Biochemist: The target is a VRR-NUC domain-containing protein from Pectinatus, possibly just one domain of it: MLERDLEHKFKKEVQKRLNAFVWKFVSPGIAGVPDRLVILPNGRCIFAELKKEGETLRPLQLYRRQQLQKMGMAVWVIDSNEKIREFINAYKV

The starting minibinder is: QKKKLTKEIAELFLFIQYSVQYYLKIDKAVEKGKIPKLETLEKLLVSNAKTIFKKADIDDYPLSDKDIKKIAKKVAKEYDDKYKEALEELSQ

A model of the two together, with the target as the first chain:
């Protein structure tokens, strides 16, 4: 499955099934931040990094995840349909 | 329809964007051995609002300049301990 197809499925399913916003996350002048920000109806925010199946986080992305985790933020790696299902199950009410 | 951006959601989106940028800029400043003044960091956040929304493909957001400044100040206040820790680390 192409990464772009996975991105579309993640957004569609997460917005529909969790009643959430899924937006591109951008940080001017800072590389390696996660691709997506998810905002749940209760205001909880979760980051998601989309990866092609079999790919892993690059060193800069790993460092950024560690920084975000120190801030108390969850960062998911979404590399498959199964990961999308796991994400939804983790946050469904 | 969830495509239209409410003020509350726009504020939350910007708060998270600013929080990450602020925190990461402090980390980078410590790595370089020099931290900017708080006022400088706040002004940088305020100046980035249009870019943040544009890159997220949000053309019309219901936030005034006063709203944006308030969010930037809120972020600086929220992460004041992070800034003070950085100052202390650089003094050693």
């Amino acid at each position: 499955m192409l990464e772009r197809d996975l991105e579309h499925k993640f957004k569609k399913e997460v917005q529909k099934r969790l009643n959430a916003f899924v937006w591109k996350f951008v940080s001017p002048g800072i590389a390696g931040v996660p691709d997506r920000l998810v905002i749940l109806p209760n205001g909880r925010c979760i980051f998601a990094e989309l990866k092609k199946e079999g790919e892993t986080l690059r060193p800069l992305q790993l460092y950024r995840r560690q920084q975000l985790q120190k801030m108390g933020m969850a960062v998911w790696v979404i590399d498959s349909n199964e990961k999308i299902r796991e994400f939804i199950n983790a946050y469904k009410v | 329809q969830k495509k239209k951006l409410t003020k509350e959601i726009a504020e939350l989106f910007l708060f998270i964007q600013y929080s990450v940028q602020y925190y990461l800029k402090i980390d980078k400043a410590v790595e370089k051995g020099k931290i900017p003044k708080l006022e400088t960091l706040e002004k940088l956040l305020v100046s980035n609002a249009k870019t943040i929304f544009k890159k997220a493909d949000i053309d019309d957001y219901p936030l005034s300049d006063k709203d944006i400044k308030k969010i930037a100040k809120k972020v600086a206040k929220e992460y004041d301990d992070k800034y003070k820790e950085a100052l202390e680390e650089l003094s050693q």

Structural biologist: Every structure and effect here is computed rather than measured, resting on how a prediction rates the interface.

Biochemist: Take lysine in place of Gln21, in the binder's first helix. The glutamine only grazes the target's Ser27, Pro28 and Ile30. Is this design predicted to bind more tightly or more loosely than the starting one, our reference?

Structural biologist: Far more loosely, with no reliable placement on the target. Such light contacts hardly explain that, though a long, charged side chain may fit poorly beside this target loop.

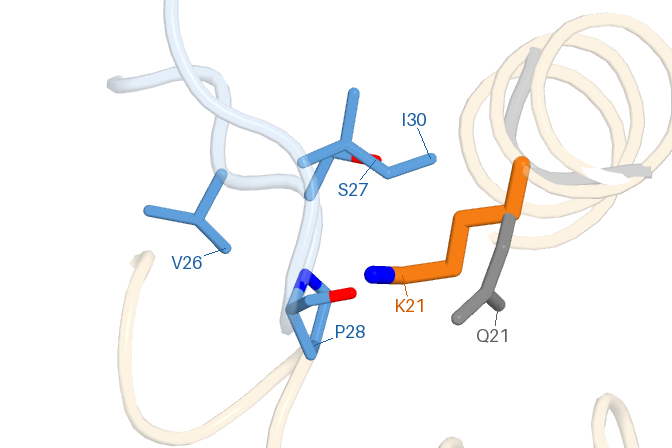
Lysine in place of Gln21, overlaid on the reference pose near target Ser27, Pro28 and Ile30, with the old side chain gray, the new orange and the target blue. Only one of the repeated predictions is pictured each time, with dashes for its possible hydrogen bonds; the text follows the consensus of the predictions, so the two can differ.

Biochemist: The binder's Gln17, on the same helix, rests against target Phe25. My claim is that methionine in place of Gln17 makes a better binder. Agree or disagree?

Structural biologist: Disagree; predicted binding is much worse, and the pose becomes uncertain. Methionine is similar in size, so perhaps the polar amide matters.

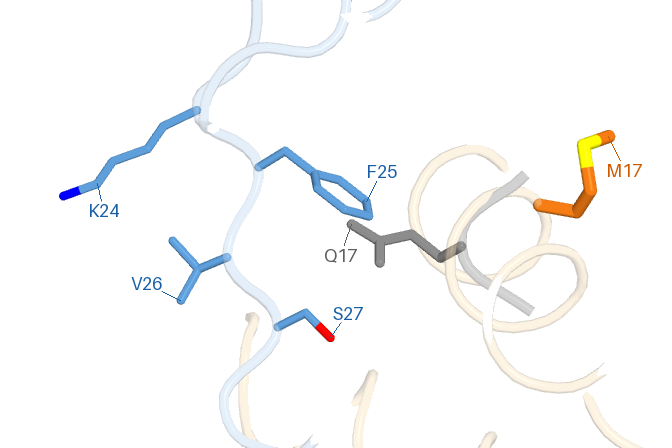
Methionine in place of Gln17, beside target Phe25 and Val26.

Biochemist: The binder's Ala56, in the second helix, brushes target Lys24, and Ile58, in a loop, leans on target Trp23. With asparagine in place of Ala56 and threonine in place of Ile58, does it bind more or less avidly?

Structural biologist: Much less avidly, by prediction. Asn56 meets Trp23 and Lys24, hydrogen bonding to the latter's backbone, but Thr58 scarcely reaches Trp23. Binder Ile9 also loses Trp23, and binder Leu12 loses target Gly43 and Cys45. New hydrogen bonds, including some to the target loop, apparently cannot repay the lost packing.

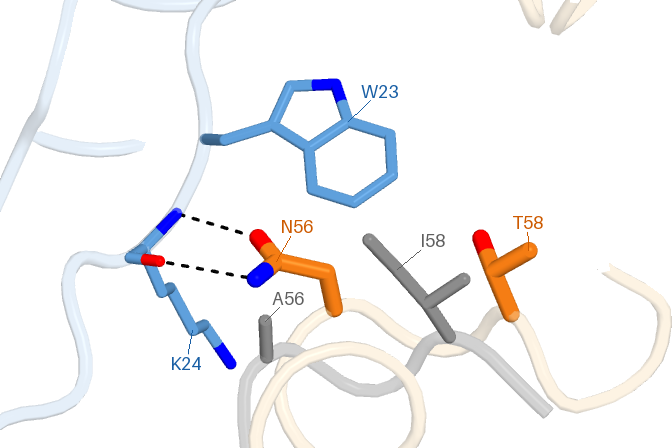
Asparagine in place of Ala56 and threonine in place of Ile58, with target Trp23 and Lys24.

Biochemist: Next is proline in place of Lys4, with valine in place of Ile16. The binder's Lys4, in the opening loop, has no lasting contact, while Ile16 sits on target Leu37 and Cys45. Tighter or looser?

Structural biologist: Tighter in the prediction, so this becomes the reference. Val16 keeps both partners, Pro4 grazes target Phe21, and binder Ala56 gains target Trp23. The binder's Lys25 and Lys28 hydrogen bond to the backbone of target Pro28 and Gly29, respectively. Proline may stiffen the loop, or valine may let the helix settle; neither is tested alone.

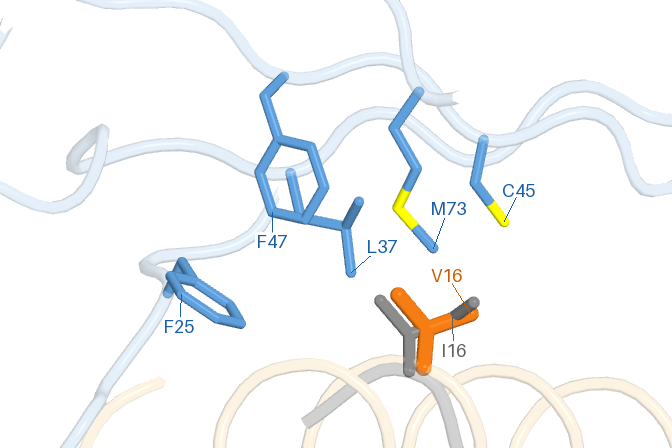
Valine in place of Ile16, near target Leu37, Cys45 and Phe47.

Biochemist: The binder's Lys2 holds no steady contact, and Lys55, in the second helix, lies against target Val26. I claim that glutamate in place of Lys2, with asparagine in place of Lys55, improves binding. Do you agree?

Structural biologist: I agree, it is predicted to bind better, and both mutations carry forward. Glu2 stays free, Asn55 keeps Val26, and binder Asn48 picks up target Pro28. The contacts explain little, though shedding positive charge might suit a lysine-rich target.

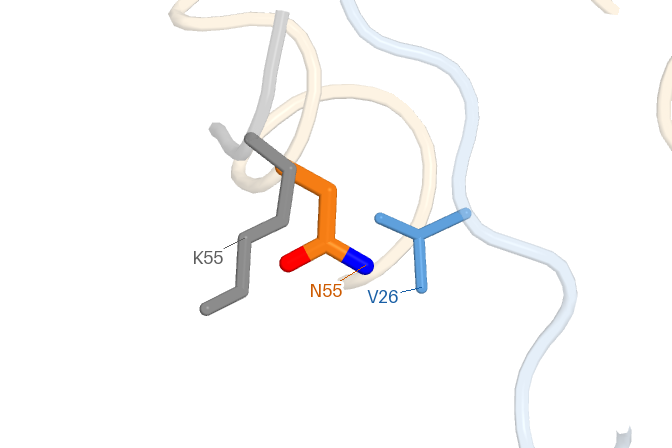
Asparagine in place of Lys55, beside target Val26.

Biochemist: What about alanine in place of Gln17 together with lysine in place of Gln21? These binder glutamines touch target Phe25 and skim the loop beyond it. More avid or less?

Structural biologist: Far less avid, the model suggests, with no dependable pose. Lys21 was already damaging alone, so this says little about alanine.

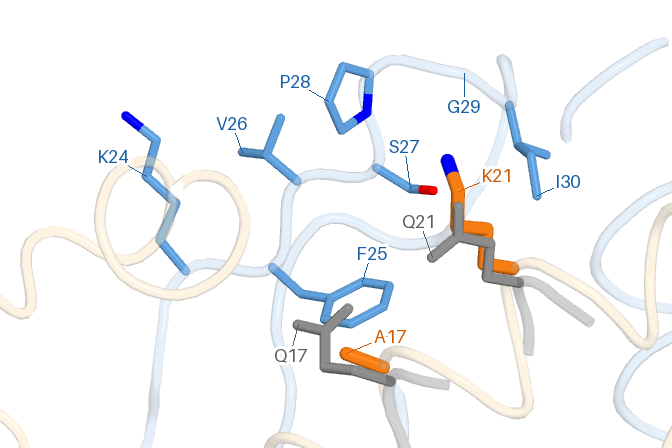
Alanine in place of Gln17 and lysine in place of Gln21, along target Phe25 through Ile30.

Biochemist: The binder's Phe13 nestles against target Trp23, Leu37 and Ile39, and Ile58 shares that tryptophan. Does glutamate in place of Phe13, with valine in place of Ile58, tighten or loosen binding?

Structural biologist: It loosens predicted binding greatly, and no clear complex emerges. I suspect the glutamate, since burying a charge on greasy strands is costly, but the shorter valine could contribute.

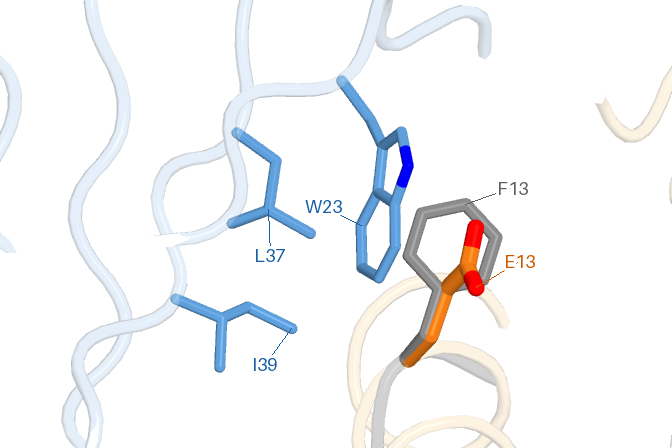
Glutamate in place of Phe13, overlaid on the reference pose by target Trp23, Leu37 and Ile39.

Biochemist: Suppose I say that leucine in place of Gln17, the binder residue against target Phe25, gives a stronger binder. Agree?

Structural biologist: No, it is modelled as much weaker, without a settled position. Like methionine, leucine offers a nonpolar surface but no amide, so a greasy contact with Phe25 seems insufficient.

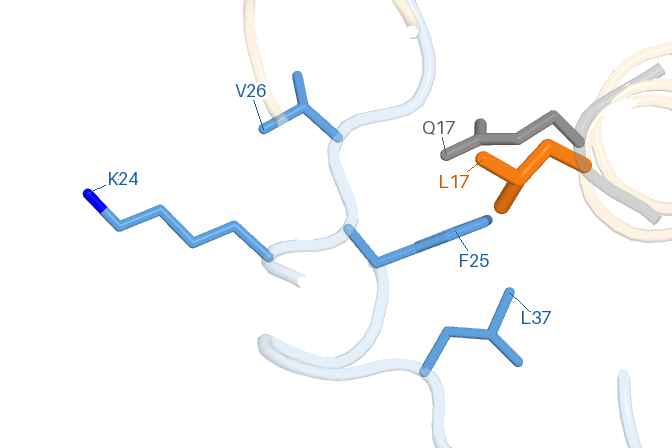
Leucine in place of Gln17, overlaid on the reference pose near target Phe25 and Val26.

Biochemist: The binder's Gln1 makes no stable contact, whereas Val20 sits among target Phe25, Phe47, Leu68 and Met73. After alanine in place of Gln1 and alanine in place of Val20, is binding more or less avid?

Structural biologist: Predicted avidity drops sharply, and the placement is unreliable. Trimming Val20 probably leaves a hollow in that hydrophobic pocket, although the two mutations are not separated.

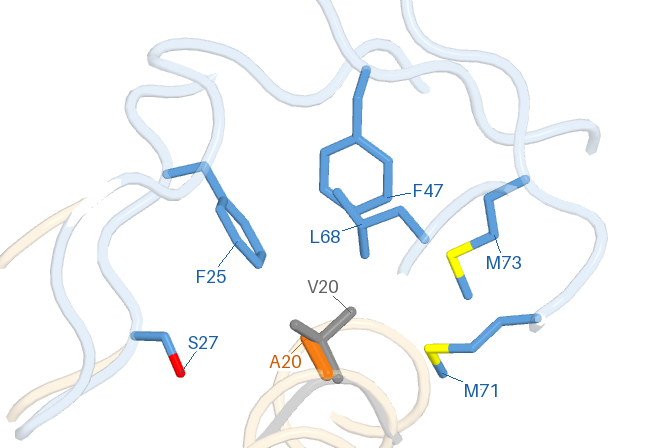
Alanine in place of Val20, overlaid on the reference pose among target Phe25, Phe47, Leu68 and Met73.

Biochemist: Consider tryptophan in place of Tyr23 and phenylalanine in place of Ile58. The binder's tyrosine covers target Met71, and its isoleucine touches the target's own Trp23. Tighter or looser than the reference?

Structural biologist: Much looser, as computed. The new tryptophan reaches target Lys70 as well as Met71, and Phe58 retains its partner, but binder Val20 loses target Met73. The bigger rings may prop the helix away, though that small change hardly explains the size of the drop.

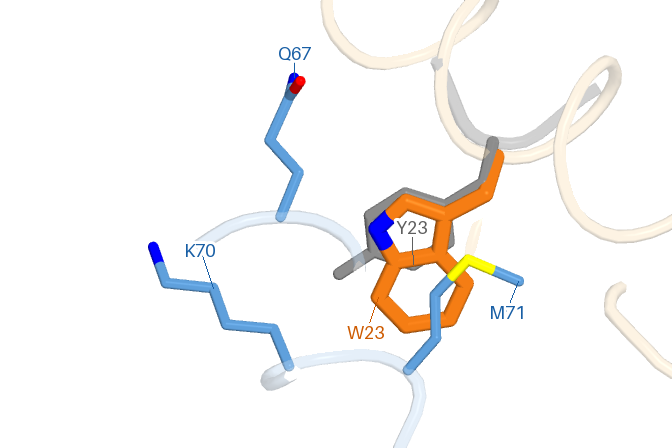
Tryptophan in place of Tyr23, with target Gln67, Lys70 and Met71.

Biochemist: My next claim is that arginine in place of Tyr23 alone, the binder's contact with target Met71, binds better. Agree or disagree?

Structural biologist: Disagree; the prediction is far worse and gives no trustworthy pose. Methionine packs well against aromatic rings, and arginine probably gives that up while bringing positive charge near target Lys70.

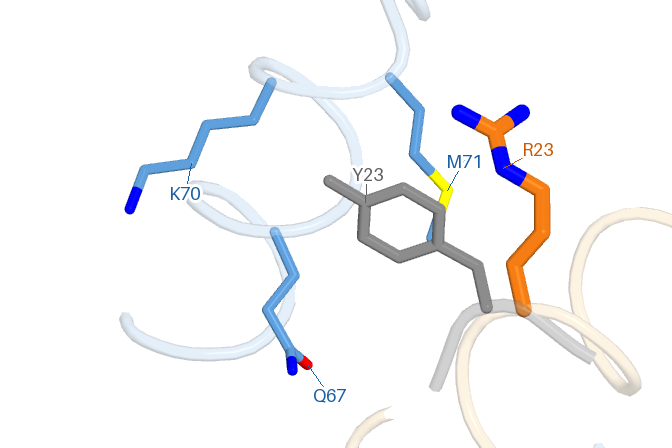
Arginine in place of Tyr23, near target Lys70 and Met71.

Biochemist: The binder's Leu24 contacts target Ile30 and Gln67, and Asp27 hydrogen bonds to that glutamine. With methionine in place of Leu24 and leucine in place of Asp27, does avidity rise or fall?

Structural biologist: It is predicted to fall steeply. Met24 adds target Arg64 and Leu68, but Leu27 merely rests against Gln67. Binder Leu12 loses target Ile39, and binder Val20 loses target Met73. The missing hydrogen bond or a shifted helix could be responsible.

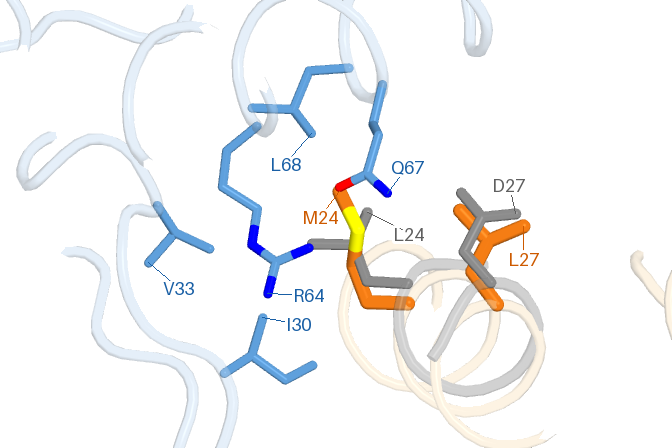
Methionine in place of Leu24 and leucine in place of Asp27, near target Ile30, Arg64, Gln67 and Leu68.

Biochemist: Now take tryptophan in place of Val16 and phenylalanine in place of Leu24. The binder's valine lies on target Leu37, Cys45 and Phe47, and its leucine between Ile30 and Gln67. Tighter or looser?

Structural biologist: Far looser in the model, which cannot place the binder with confidence. Both sites seem snug already, so either ring could crowd the interface.

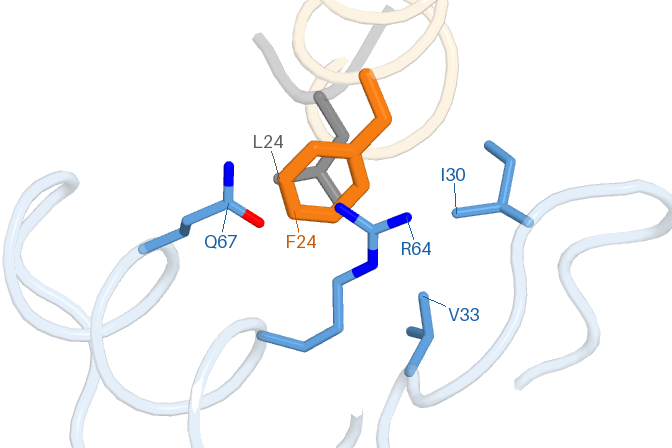
Phenylalanine in place of Leu24, near target Ile30 and Gln67.

Biochemist: Ile52, in the binder's second helix, now only just reaches target Pro28. I claim tyrosine in place of Ile52 binds better. Do you agree?

Structural biologist: Yes, predicted binding improves, and this is the new reference. Tyr52 packs against Pro28, plausibly because aromatic faces suit proline rings. Binder Gln17 gains a hydrogen bond to target Val26's backbone, and binder Gln21 one to target Ser27, which may explain their earlier sensitivity. Binder Leu5 gains target Phe21, while binder Phe13 and Asn48 release target Ile39 and Pro28, respectively.

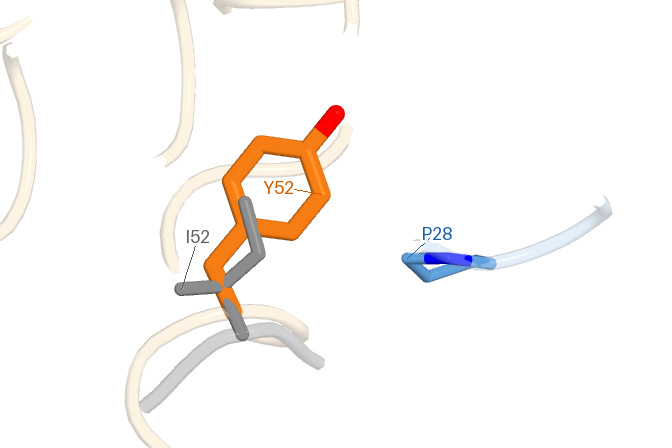
Tyrosine in place of Ile52, beside target Pro28.

Biochemist: The binder's Leu12 lies over target Ile39, Gly43 and Cys45, and Ser19 brushes target Met71. After valine in place of Leu12 and proline in place of Ser19, is it more or less avid?

Structural biologist: Much less avid, we would expect, as no convincing pose appears. Proline probably disrupts the main binding helix, and valine may fall short of the target's strands.

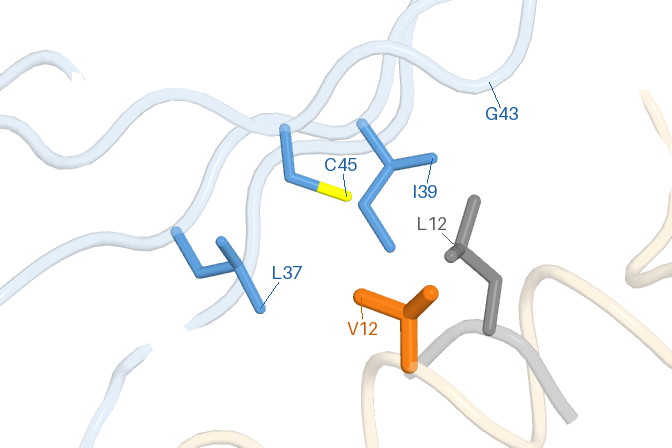
Valine in place of Leu12, overlaid on the reference pose by target Ile39, Gly43 and Cys45.

Biochemist: How about proline in place of Leu24, with phenylalanine in place of Tyr52? The binder's leucine touches target Ile30 and Gln67, and its tyrosine Pro28. Tighter or looser?

Structural biologist: Predicted binding is far looser, with the arrangement unresolved. Proline within the helix is the likelier cause, so whether Tyr52 needs its hydroxyl stays open.

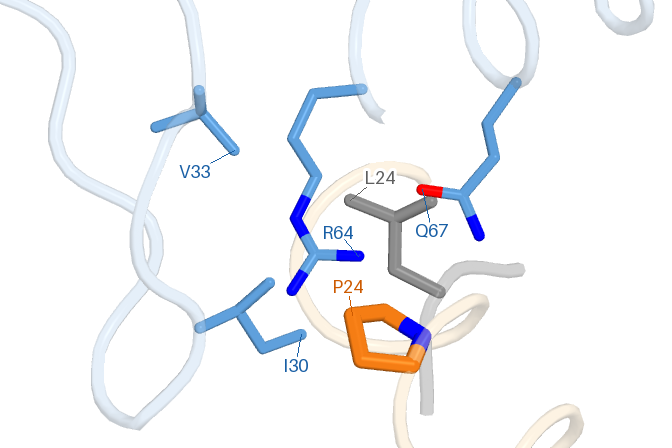
Proline in place of Leu24, overlaid on the reference pose near target Ile30 and Gln67.

Biochemist: The binder's Lys3 hydrogen bonds to target Asn19, backbone included, and lies against Phe21; Asp27 bonds to target Gln67. I propose that asparagine in place of Lys3, with leucine in place of Asp27, binds better. Agree?

Structural biologist: Disagree; it is computed to bind much worse, with no firm pose. Asparagine may be too short, and leucine's side chain cannot hydrogen bond. Both designs containing Leu27 fare badly, but neither isolates it.

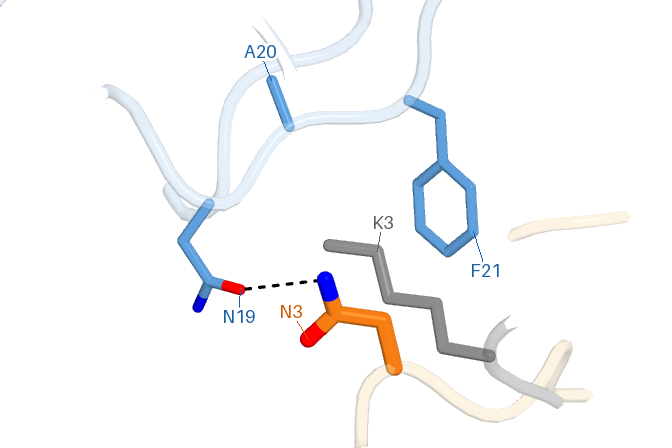
Asparagine in place of Lys3, near target Asn19 and Phe21.

Biochemist: The binder's Gln17 touches target Phe25 and bonds to Val26's backbone, while Tyr23 covers target Met71. With phenylalanine in place of Gln17 and arginine in place of Tyr23, more avid or less?

Structural biologist: Far less, according to the prediction, and the pose is doubtful. Phenylalanine cannot make that hydrogen bond, but Arg23 was harmful alone and could account for the result.

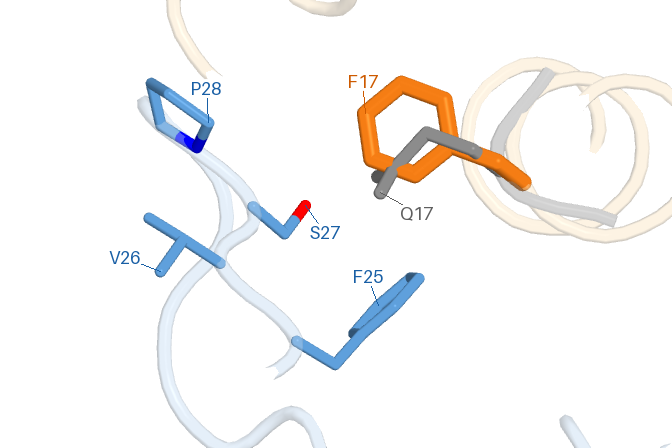
Phenylalanine in place of Gln17, beside target Phe25 and Val26.

Biochemist: The binder's Val20 fits against target Phe25, Phe47 and Leu68, and Ala56 against target Trp23. Does phenylalanine in place of Val20, with leucine in place of Ala56, bind more tightly or more loosely?

Structural biologist: Much more loosely in the model, with no credible docking. Either larger side chain may overfill its space. Given the earlier alanine design, the pocket around Val20 seems particular about size.

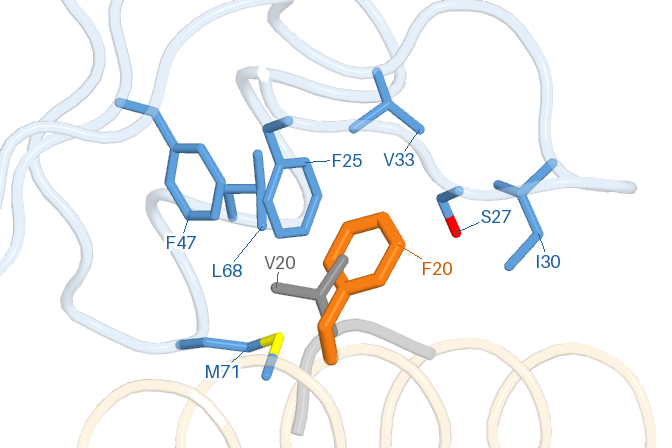
Phenylalanine in place of Val20, among target Phe25, Phe47 and Leu68.

Biochemist: Which design is best overall?

Structural biologist: The one carrying Glu2, Pro4, Val16, Tyr52 and Asn55. It has a confidently modelled interface and is predicted to bind far better than the start. Its sequence is: QEKPLTKEIAELFLFVQYSVQYYLKIDKAVEKGKIPKLETLEKLLVSNAKTYFKNADIDDYPLSDKDIKKIAKKVAKEYDDKYKEALEELSQ

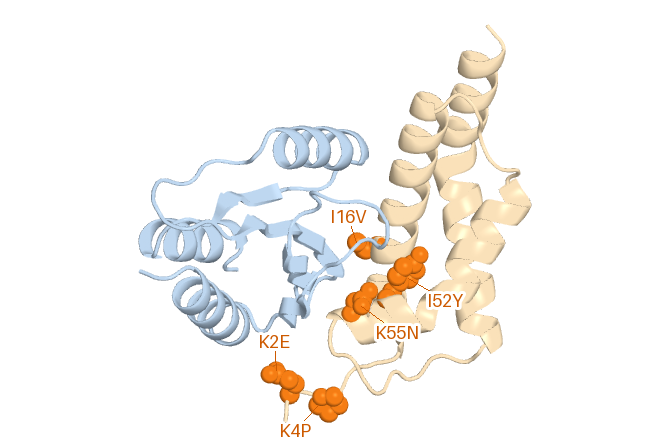
The final complex, with the target pale blue, the binder pale orange and side chains that differ from the start as orange spheres.

Biochemist: So what does this target want from a binder?

Structural biologist: The predictions favor an unbroken helix with closely fitted hydrophobic side chains. The binder's Ile9, Leu12, Phe13 and Val16 cover the target's strands, Val20 fills the pocket by target Phe25, Phe47 and Leu68, and binder Leu24 meets target Ile30. The binder's Leu5, Ala56 and Ile58 help enclose target Trp23, and its aromatic Tyr23 and Tyr52 suit target Met71 and Pro28.

Around that core, they favor polar partners: the binder's Gln17 and Gln21 for the target loop from Val26 to Pro28, binder Lys3 for target Asn19, and binder Asp27 and Glu31 for target Gln67 and Tyr63. The clearest things to avoid are methionine or leucine at binder position 17, lysine at 21 and arginine at 23. Paired mutations also argue, less directly, against prolines in the main helix, buried charge, and much larger or smaller side chains in the core.